The binder covers a stretch of β-sheet on immunity protein 51, a bacterial protein, together with the neighboring loops. The strands present hydrophobic, aromatic and small polar side chains, while the loops carry several acidic ones.

Target sequence: MSKQNFEETIKPFFWIDHEDSASVCLNVGEYKTEIFETRAEEGFEGNGYDWASLAKVFLEEKQPNLAEIINFDPEGSMYCVYSSDKEALKEFSLKFKEACENEVLINDLFSRAELD

The binder is a nanobody (VHH), with this starting sequence: EVQLLESGGGEVQPGGSLRLSCAASGFTVSSYRMSWYRQAPGKQREWVSVIYRVGGQLYAESVKGRFTISRDNAKNTLYLQMSSLRAEDTAVYYCAREEIIGEELIAHSWGQGTLVTVKP

Predicted starting complex, target first:
């Protein structure tokens, strides 16, 4: 997949190139906020930490061979993952985006997310 | 007022070690992605290392295993421990605060840098 095609496919997530590494990030607050509403009374707000908690469940359950490769660096307004293995990061990000678009799957994964 | 003040450079023999410091004021170092860059005479500035807010560290291939980035939150200071120095490490070293604005990485280097010279 070309770089331009990849970046378009993962929107609204976006790619940041760091020469020998990269990040994939999301400005939170608009995309798929309804996921986090299902557990709002527990303290989930849909912030970057909550997105990272959801992505960790996805990583552990659906792509466990990437668990040592994918790293999280969230903040309140931004979800962010990074890696020195750019191809693994692209694979992770494509599959996570696909999971987010699958309502049944993503809500099931979220049911096991831990509050950070 | 935001400031970054680099220090610790100097002349060393090949194989030597130096520790660079970057004293920050006007913001908290641990709240940002912080990085080191270097620029050799007549060359483009190149990225050296980054420390993420959660403490994860990455390095350029050319320095991996020889350089260590770290921070001291009590002193609000970023460090670069350099060992096994080589002639190609000769450069002015700058620290930077990195931010993602819009969808672009912006590296702010406000200091004058610190010169490292590795004698041939």
């Amino acid at each position: 997949m070309s770089k331009q095609n990849f970046e378009e496919t993962i929107k609204p997530f976006f790619w940041i190139d760091h020469e020998d590494s990269a990040s994939v990030c999301l400005n939170v607050g608009e995309y798929k906020t309804e996921i986090f509403e299902t557990r709002a009374e527990e303290g989930f707000e849909g912030n970057g930490y909550d997105w990272a908690s959801l992505a960790k469940v996805f990583l552990e359950e659906k792509q466990p061979n990437l668990a040592e490769i994918i790293n999280f660096d969230p903040e309140g307004s931004m979800y962010c993952v990074y890696s020195s293995d750019k191809e693994a990061l692209k694979e992770f990000s494509l599959k996570f985006k696909e999971a987010c678009e699958n309502e049944v799957l993503i809500n099931d994964l979220f049911s096991r997310a831990e509050l950070d | 007022e935001v400031q970054l003040l680099e220090s610790g450079g100097g002349e060393v023999q090949p194989g030597g070690s130096l520790r660079l410091s970057c004293a920050a004021s006007g913001f908290t170092v641990s709240s940002y992605r912080m990085s080191w860059y270097r620029q050799a005479p007549g060359k483009q500035r190149e990225w050296v290392s980054v420390i993420y807010r959660v403490g994860g560290q990455l390095y350029a291939e050319s320095v991996k295993g020889r350089f260590t980035i770290s921070r001291d939150n009590a002193k609000n200071t970023l460090y670069l421990q350099m060992s096994s120095l080589r002639a190609e490490d000769t450069a002015v070293y700058y620290c930077a605060r990195e931010e993602i604005i819009g969808e672009e990485l912006i590296a702010h280097s406000w200091g004058q840098g610190t010169l490292v010279t590795v004698k041939p």

Residues are numbered sequentially along each chain, not by an antibody scheme. All structures and effects described here are a structural model's predictions, plausible but untested. Each variant mutates the baseline, meaning the best binder so far, and is compared with it.

Q: What does R53I, in CDR2, do to the starting design?

A: The modelled interface deteriorates sharply. The binder's R53 forms salt bridges with the target's D73 and E75 and hydrogen bonds to the backbone of D73 and P74. Isoleucine's side chain can do neither, which may explain why the model cannot place this variant reliably.

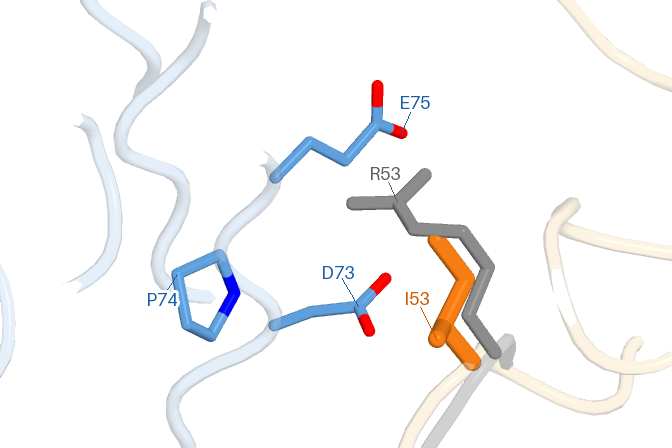
R53I beside target residues D73, P74 and E75, with the old side chain in gray, the new one in orange and the target's residues in blue. In every panel, a dashed line is a polar contact in that particular model; the discussion ignores those that don't recur across predictions.

Q: How does I100L, in CDR3, fare?

A: The calculation disfavors it. The binder's I100 rests on a hydrophobic patch formed by the target's F14, I16 and M78, and with leucine no dependable binding position emerges. The two side chains are equal in size, so branching probably matters here.

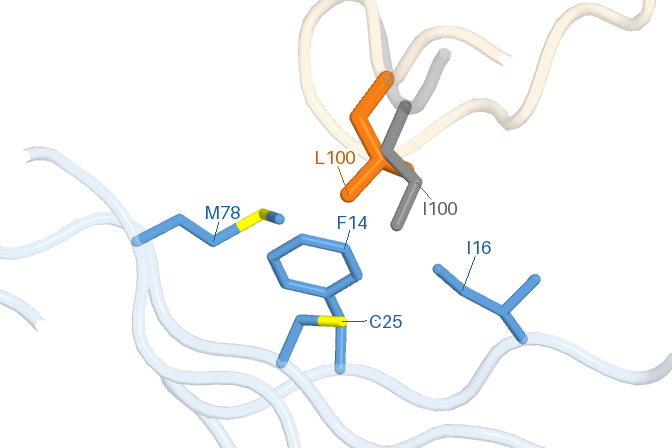
I100L with target residues F14, I16, C25 and M78.

Q: What follows from L58F, in CDR2?

A: Predicted binding is essentially unchanged, and the baseline stays. Leucine lies against the target's Y82, while phenylalanine also reaches S21, S83 and S84. Losses elsewhere may offset this: binder R53 loses its salt bridge to target E75, and binder I100 leaves target I16.

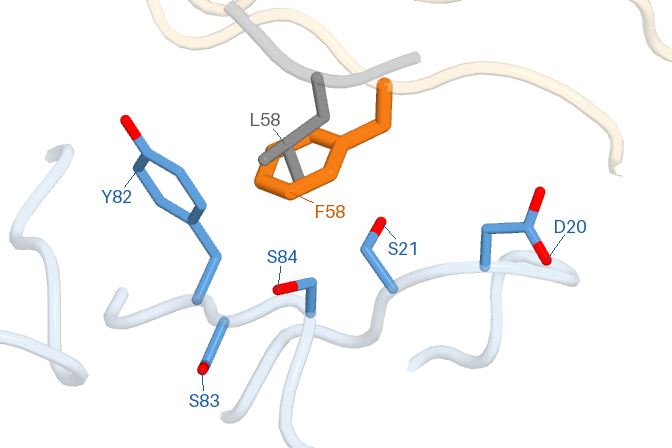
L58F with target residues D20, S21, Y82, S83 and S84.

Q: What about L58I?

A: The modelled interface improves, and L58I joins the baseline. Isoleucine keeps the contact with target Y82 and adds S21 and S84. Elsewhere, hydrogen bonds form from binder R33 to target S23 and from binder E98 to target H18. A compact side chain branched near the backbone may seat the binder better.

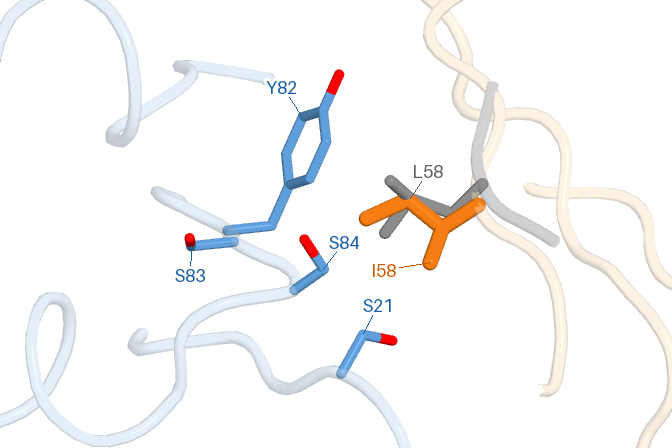
L58I with target residues S21, Y82, S83 and S84.

Q: How does R53L compare with this baseline?

A: It is less likely to bind, by the model. Leucine still touches the target's D73 and E75, and its backbone keeps a hydrogen bond to D73. However, both of arginine's salt bridges go, as does the one between binder R33 and target D73. Packing alone seems a poor match for this acidic loop.

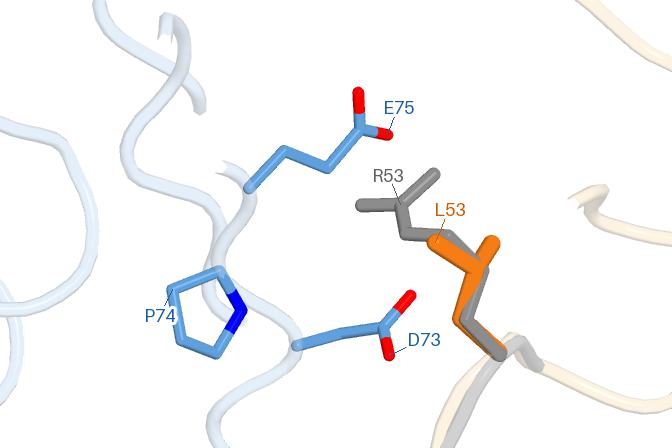
R53L with target residues D73, P74 and E75.

Q: What is the effect of V54S, in CDR2?

A: The calculation favors it, so the baseline now carries V54S/L58I. Serine gives up valine's packing against target D73, keeps the backbone hydrogen bond to it, and adds a bond to the backbone of target F72. Binder Y52 also gains a hydrogen bond to target S21. A small hydroxyl group probably suits this exposed backbone, enough to outweigh the loss of two CDR3 contacts, E98 with target H18 and L105 with target I16.

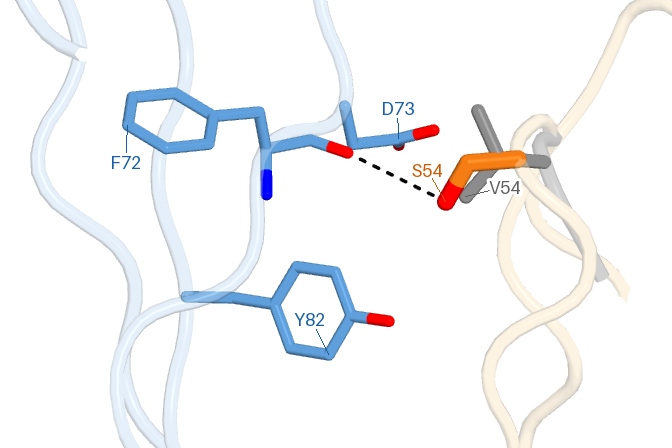
V54S with target residues F72, D73 and Y82.

Q: What happens with R33S, in CDR1?

A: Binding becomes far less likely, by the model. The binder's R33 forms a hydrogen bond to target S23 and a salt bridge with target D73. Serine is uncharged and presumably too short to span that gap, and the model finds no trustworthy arrangement for the complex.

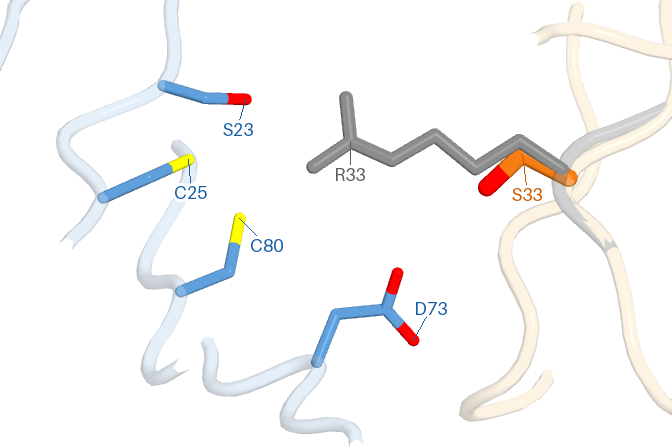
R33S, laid onto the earlier design's pose, with target residues S23, C25, D73 and C80.

Q: How does I58F fare?

A: It is strongly disfavored by the calculation. The ring keeps isoleucine's target partners, S21, Y82 and S84, and adds D20. New hydrogen bonds appear nearby, but the binder's framework loses those from Y37 to target H18 and from the E61 backbone to target D20, perhaps because the extra bulk changes the fit. Phenylalanine matched leucine earlier, but here it faces a better baseline.

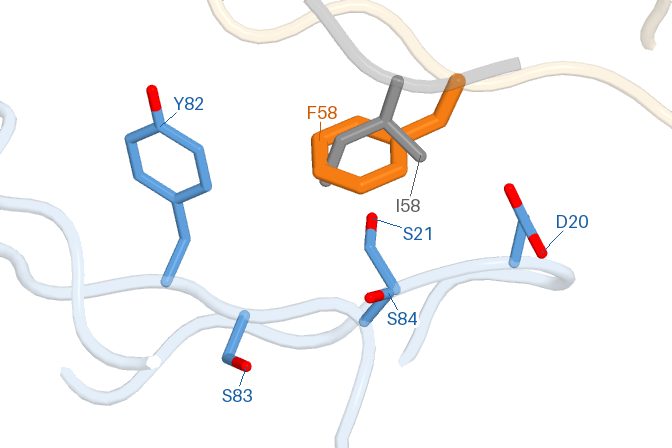
I58F with target residues D20, S21, Y82, S83 and S84.

Q: What does G56W, in CDR2, do?

A: The modelled interface deteriorates greatly. Glycine only grazes the target's Y82, whereas tryptophan covers N71, Y82, S83 and S84. Meanwhile, target D73 loses its packing with binder Y52 and its hydrogen bond to the backbone of binder R53. The large ring may displace CDR2, or the loop may need glycine's flexibility.

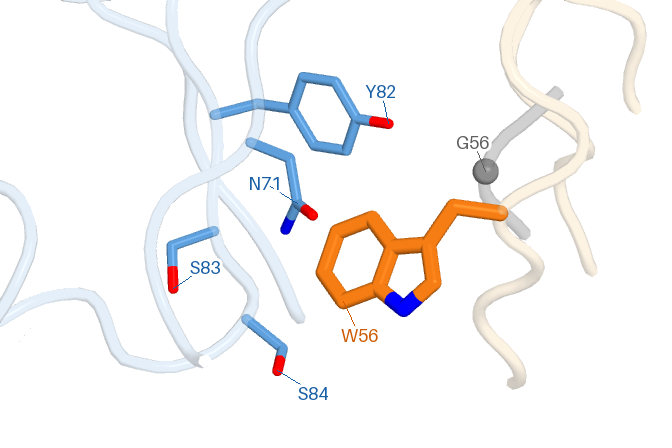
G56W with target residues N71, Y82, S83 and S84.

Q: What comes of E103D, in CDR3?

A: The model rates this variant less likely to bind. Aspartate keeps the charge and is one carbon shorter. Both side chains lie against the target's F14, so the contacts do not explain the difference.

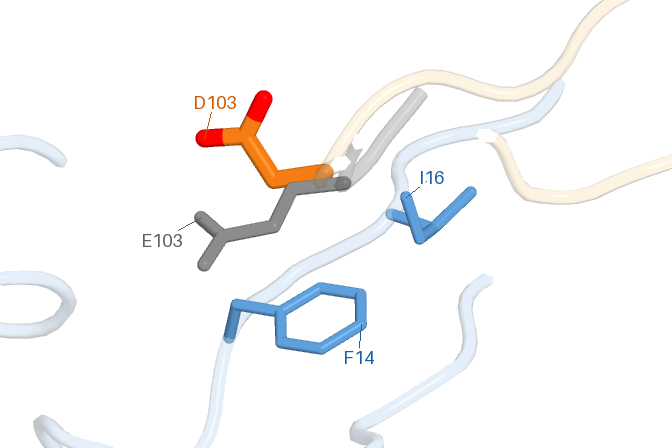
E103D with target residues F14 and I16.

Q: How does the design respond to Y52V, in CDR2?

A: The calculation disfavors it heavily. Valine still meets the target's D73 and Y82 but lacks tyrosine's hydrogen bond to S21. The binder moves, its R33 losing the target's S23 and D73 interactions and its Y37 the bond to target H18. Tyrosine's ring and hydroxyl likely help set the orientation of the whole nanobody.

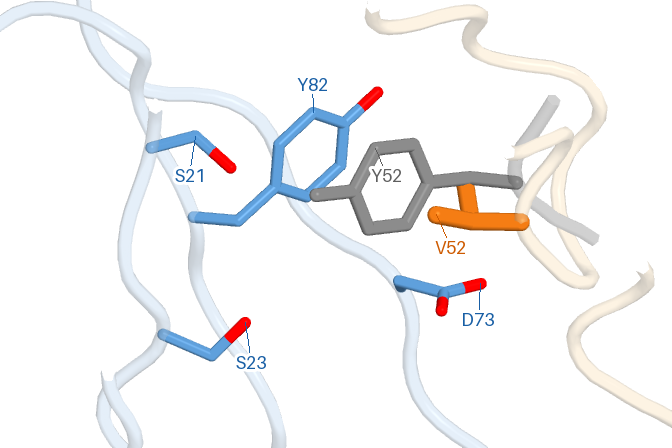
Y52V with target residues S21, S23, D73 and Y82.

Q: What does I100L do on the V54S/L58I baseline?

A: The modelled interface deteriorates markedly. Leucine touches the same target residues as isoleucine, F14, I16 and M78, yet hydrogen bonds from binder Y37 to target H18 and from binder Y52 to target S21 disappear. Together with the earlier I100L result, this suggests that shape matters as well as hydrophobicity.

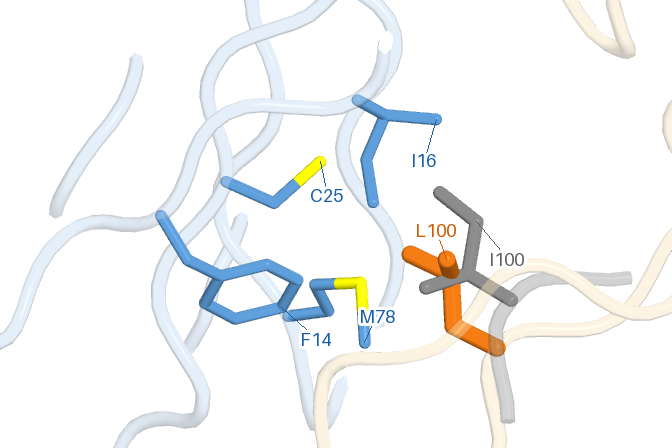
I100L with target residues F14, I16, C25 and M78.

Q: What is the result of I58Y?

A: This variant is much less likely to bind, by the model. Like phenylalanine on this baseline, tyrosine extends to target D20 and brings new hydrogen bonds nearby, while costing those made by binder Y37 and E61. Binder R33 also loses its salt bridge to target D73. An aromatic ring again appears to gain local contact at the expense of the wider fit.

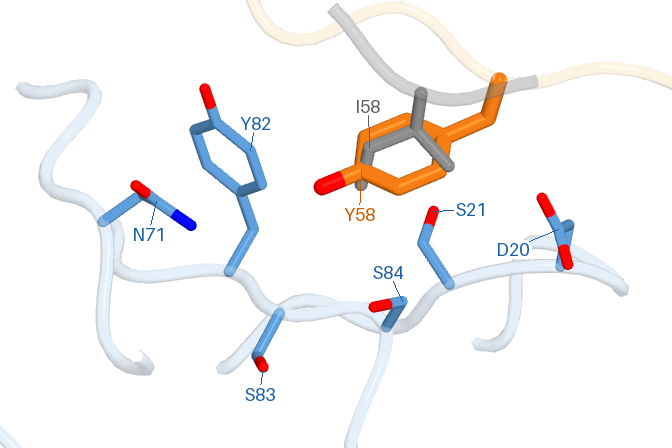
I58Y with target residues D20, S21, N71, Y82, S83 and S84.

Q: How does R53E compare with the baseline?

A: It is disfavored by a wide margin in the calculation. Here arginine lies along the target's D73 and E75 and hydrogen bonds to the P74 backbone. Glutamate keeps the backbone bond to D73 but brings a negative charge close to both acids, making repulsion the likely cause. The salt bridge from binder R33 to target D73 is lost too.

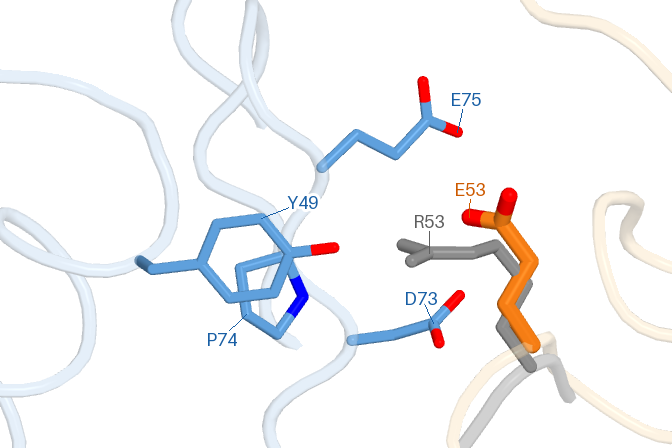
R53E with target residues Y49, D73, P74 and E75.

Q: What happens with I58Q?

A: The modelled interface deteriorates substantially. Glutamine retains contact with the target's S21 and Y82 but not S84, and binder S54 loses its hydrogen bond to the target's F72 backbone. A flexible polar side chain probably fills this site less snugly than isoleucine.

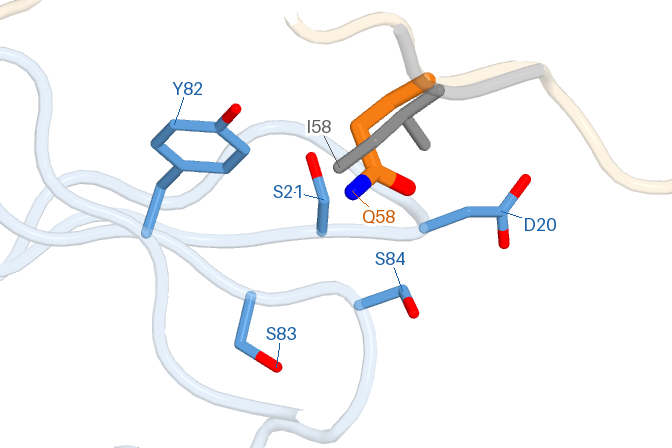
I58Q with target residues D20, S21, Y82, S83 and S84.

Q: What is the effect of I100Y?

A: By the model, binding is far less likely. Tyrosine keeps the target's I16 and M78 but trades F14 for C25, and the binder's Y37, Y52 and S54 lose hydrogen bonds to the target's H18, S21 and F72, respectively. As with leucine, a different shape on this patch seems to unsettle distant contacts.

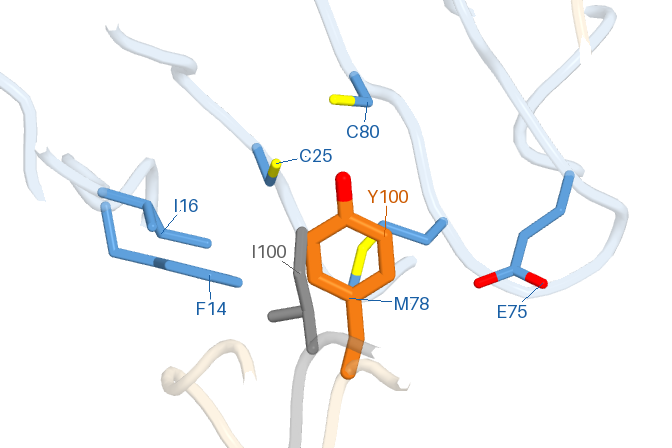
I100Y with target residues F14, I16, C25, E75, M78 and C80.

The best design of the series is V54S/L58I. The calculation favors it far above the start and predicts its interface with confidence.

Final sequence: EVQLLESGGGEVQPGGSLRLSCAASGFTVSSYRMSWYRQAPGKQREWVSVIYRSGGQIYAESVKGRFTISRDNAKNTLYLQMSSLRAEDTAVYYCAREEIIGEELIAHSWGQGTLVTVKP

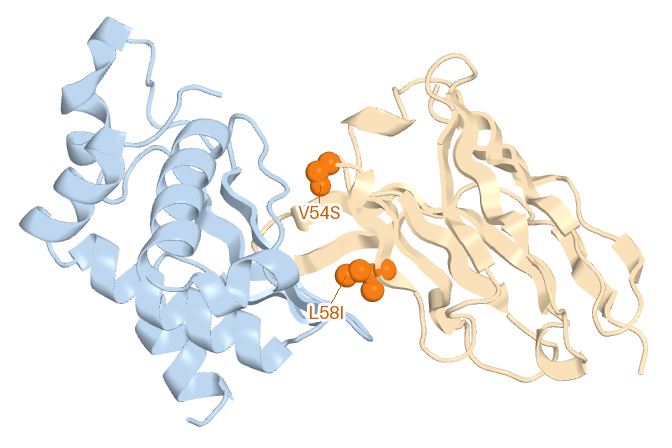
The whole final complex, with the target in pale blue, the binder in pale orange and the side chains changed by V54S/L58I as orange spheres.

The predictions favor a binder that meets the target's acidic D73 and E75 loop with arginines at binder positions 33 and 53, and offers the nearby backbone a small hydrogen-bonding side chain, serine, at 54. Around the target's S21 and Y82, they favor tyrosine at binder position 52 and isoleucine at 58, with glycine kept at 56. On the target's F14, I16 and M78 patch, they favor isoleucine at binder position 100, with glutamate over aspartate at 103. The binder's framework residues Y37, W47 and E61 complete the modelled interface along target H18 to D20, though no variant mutates them.

The changes to avoid, by the model, are removing either arginine, placing an acid at 53, shrinking 52 to valine, crowding 56 with tryptophan, replacing I58 with an aromatic residue or glutamine, and replacing I100 with leucine or tyrosine. A side chain that touches more of this target is not necessarily favored, so each mutation is best judged by what happens across the whole interface.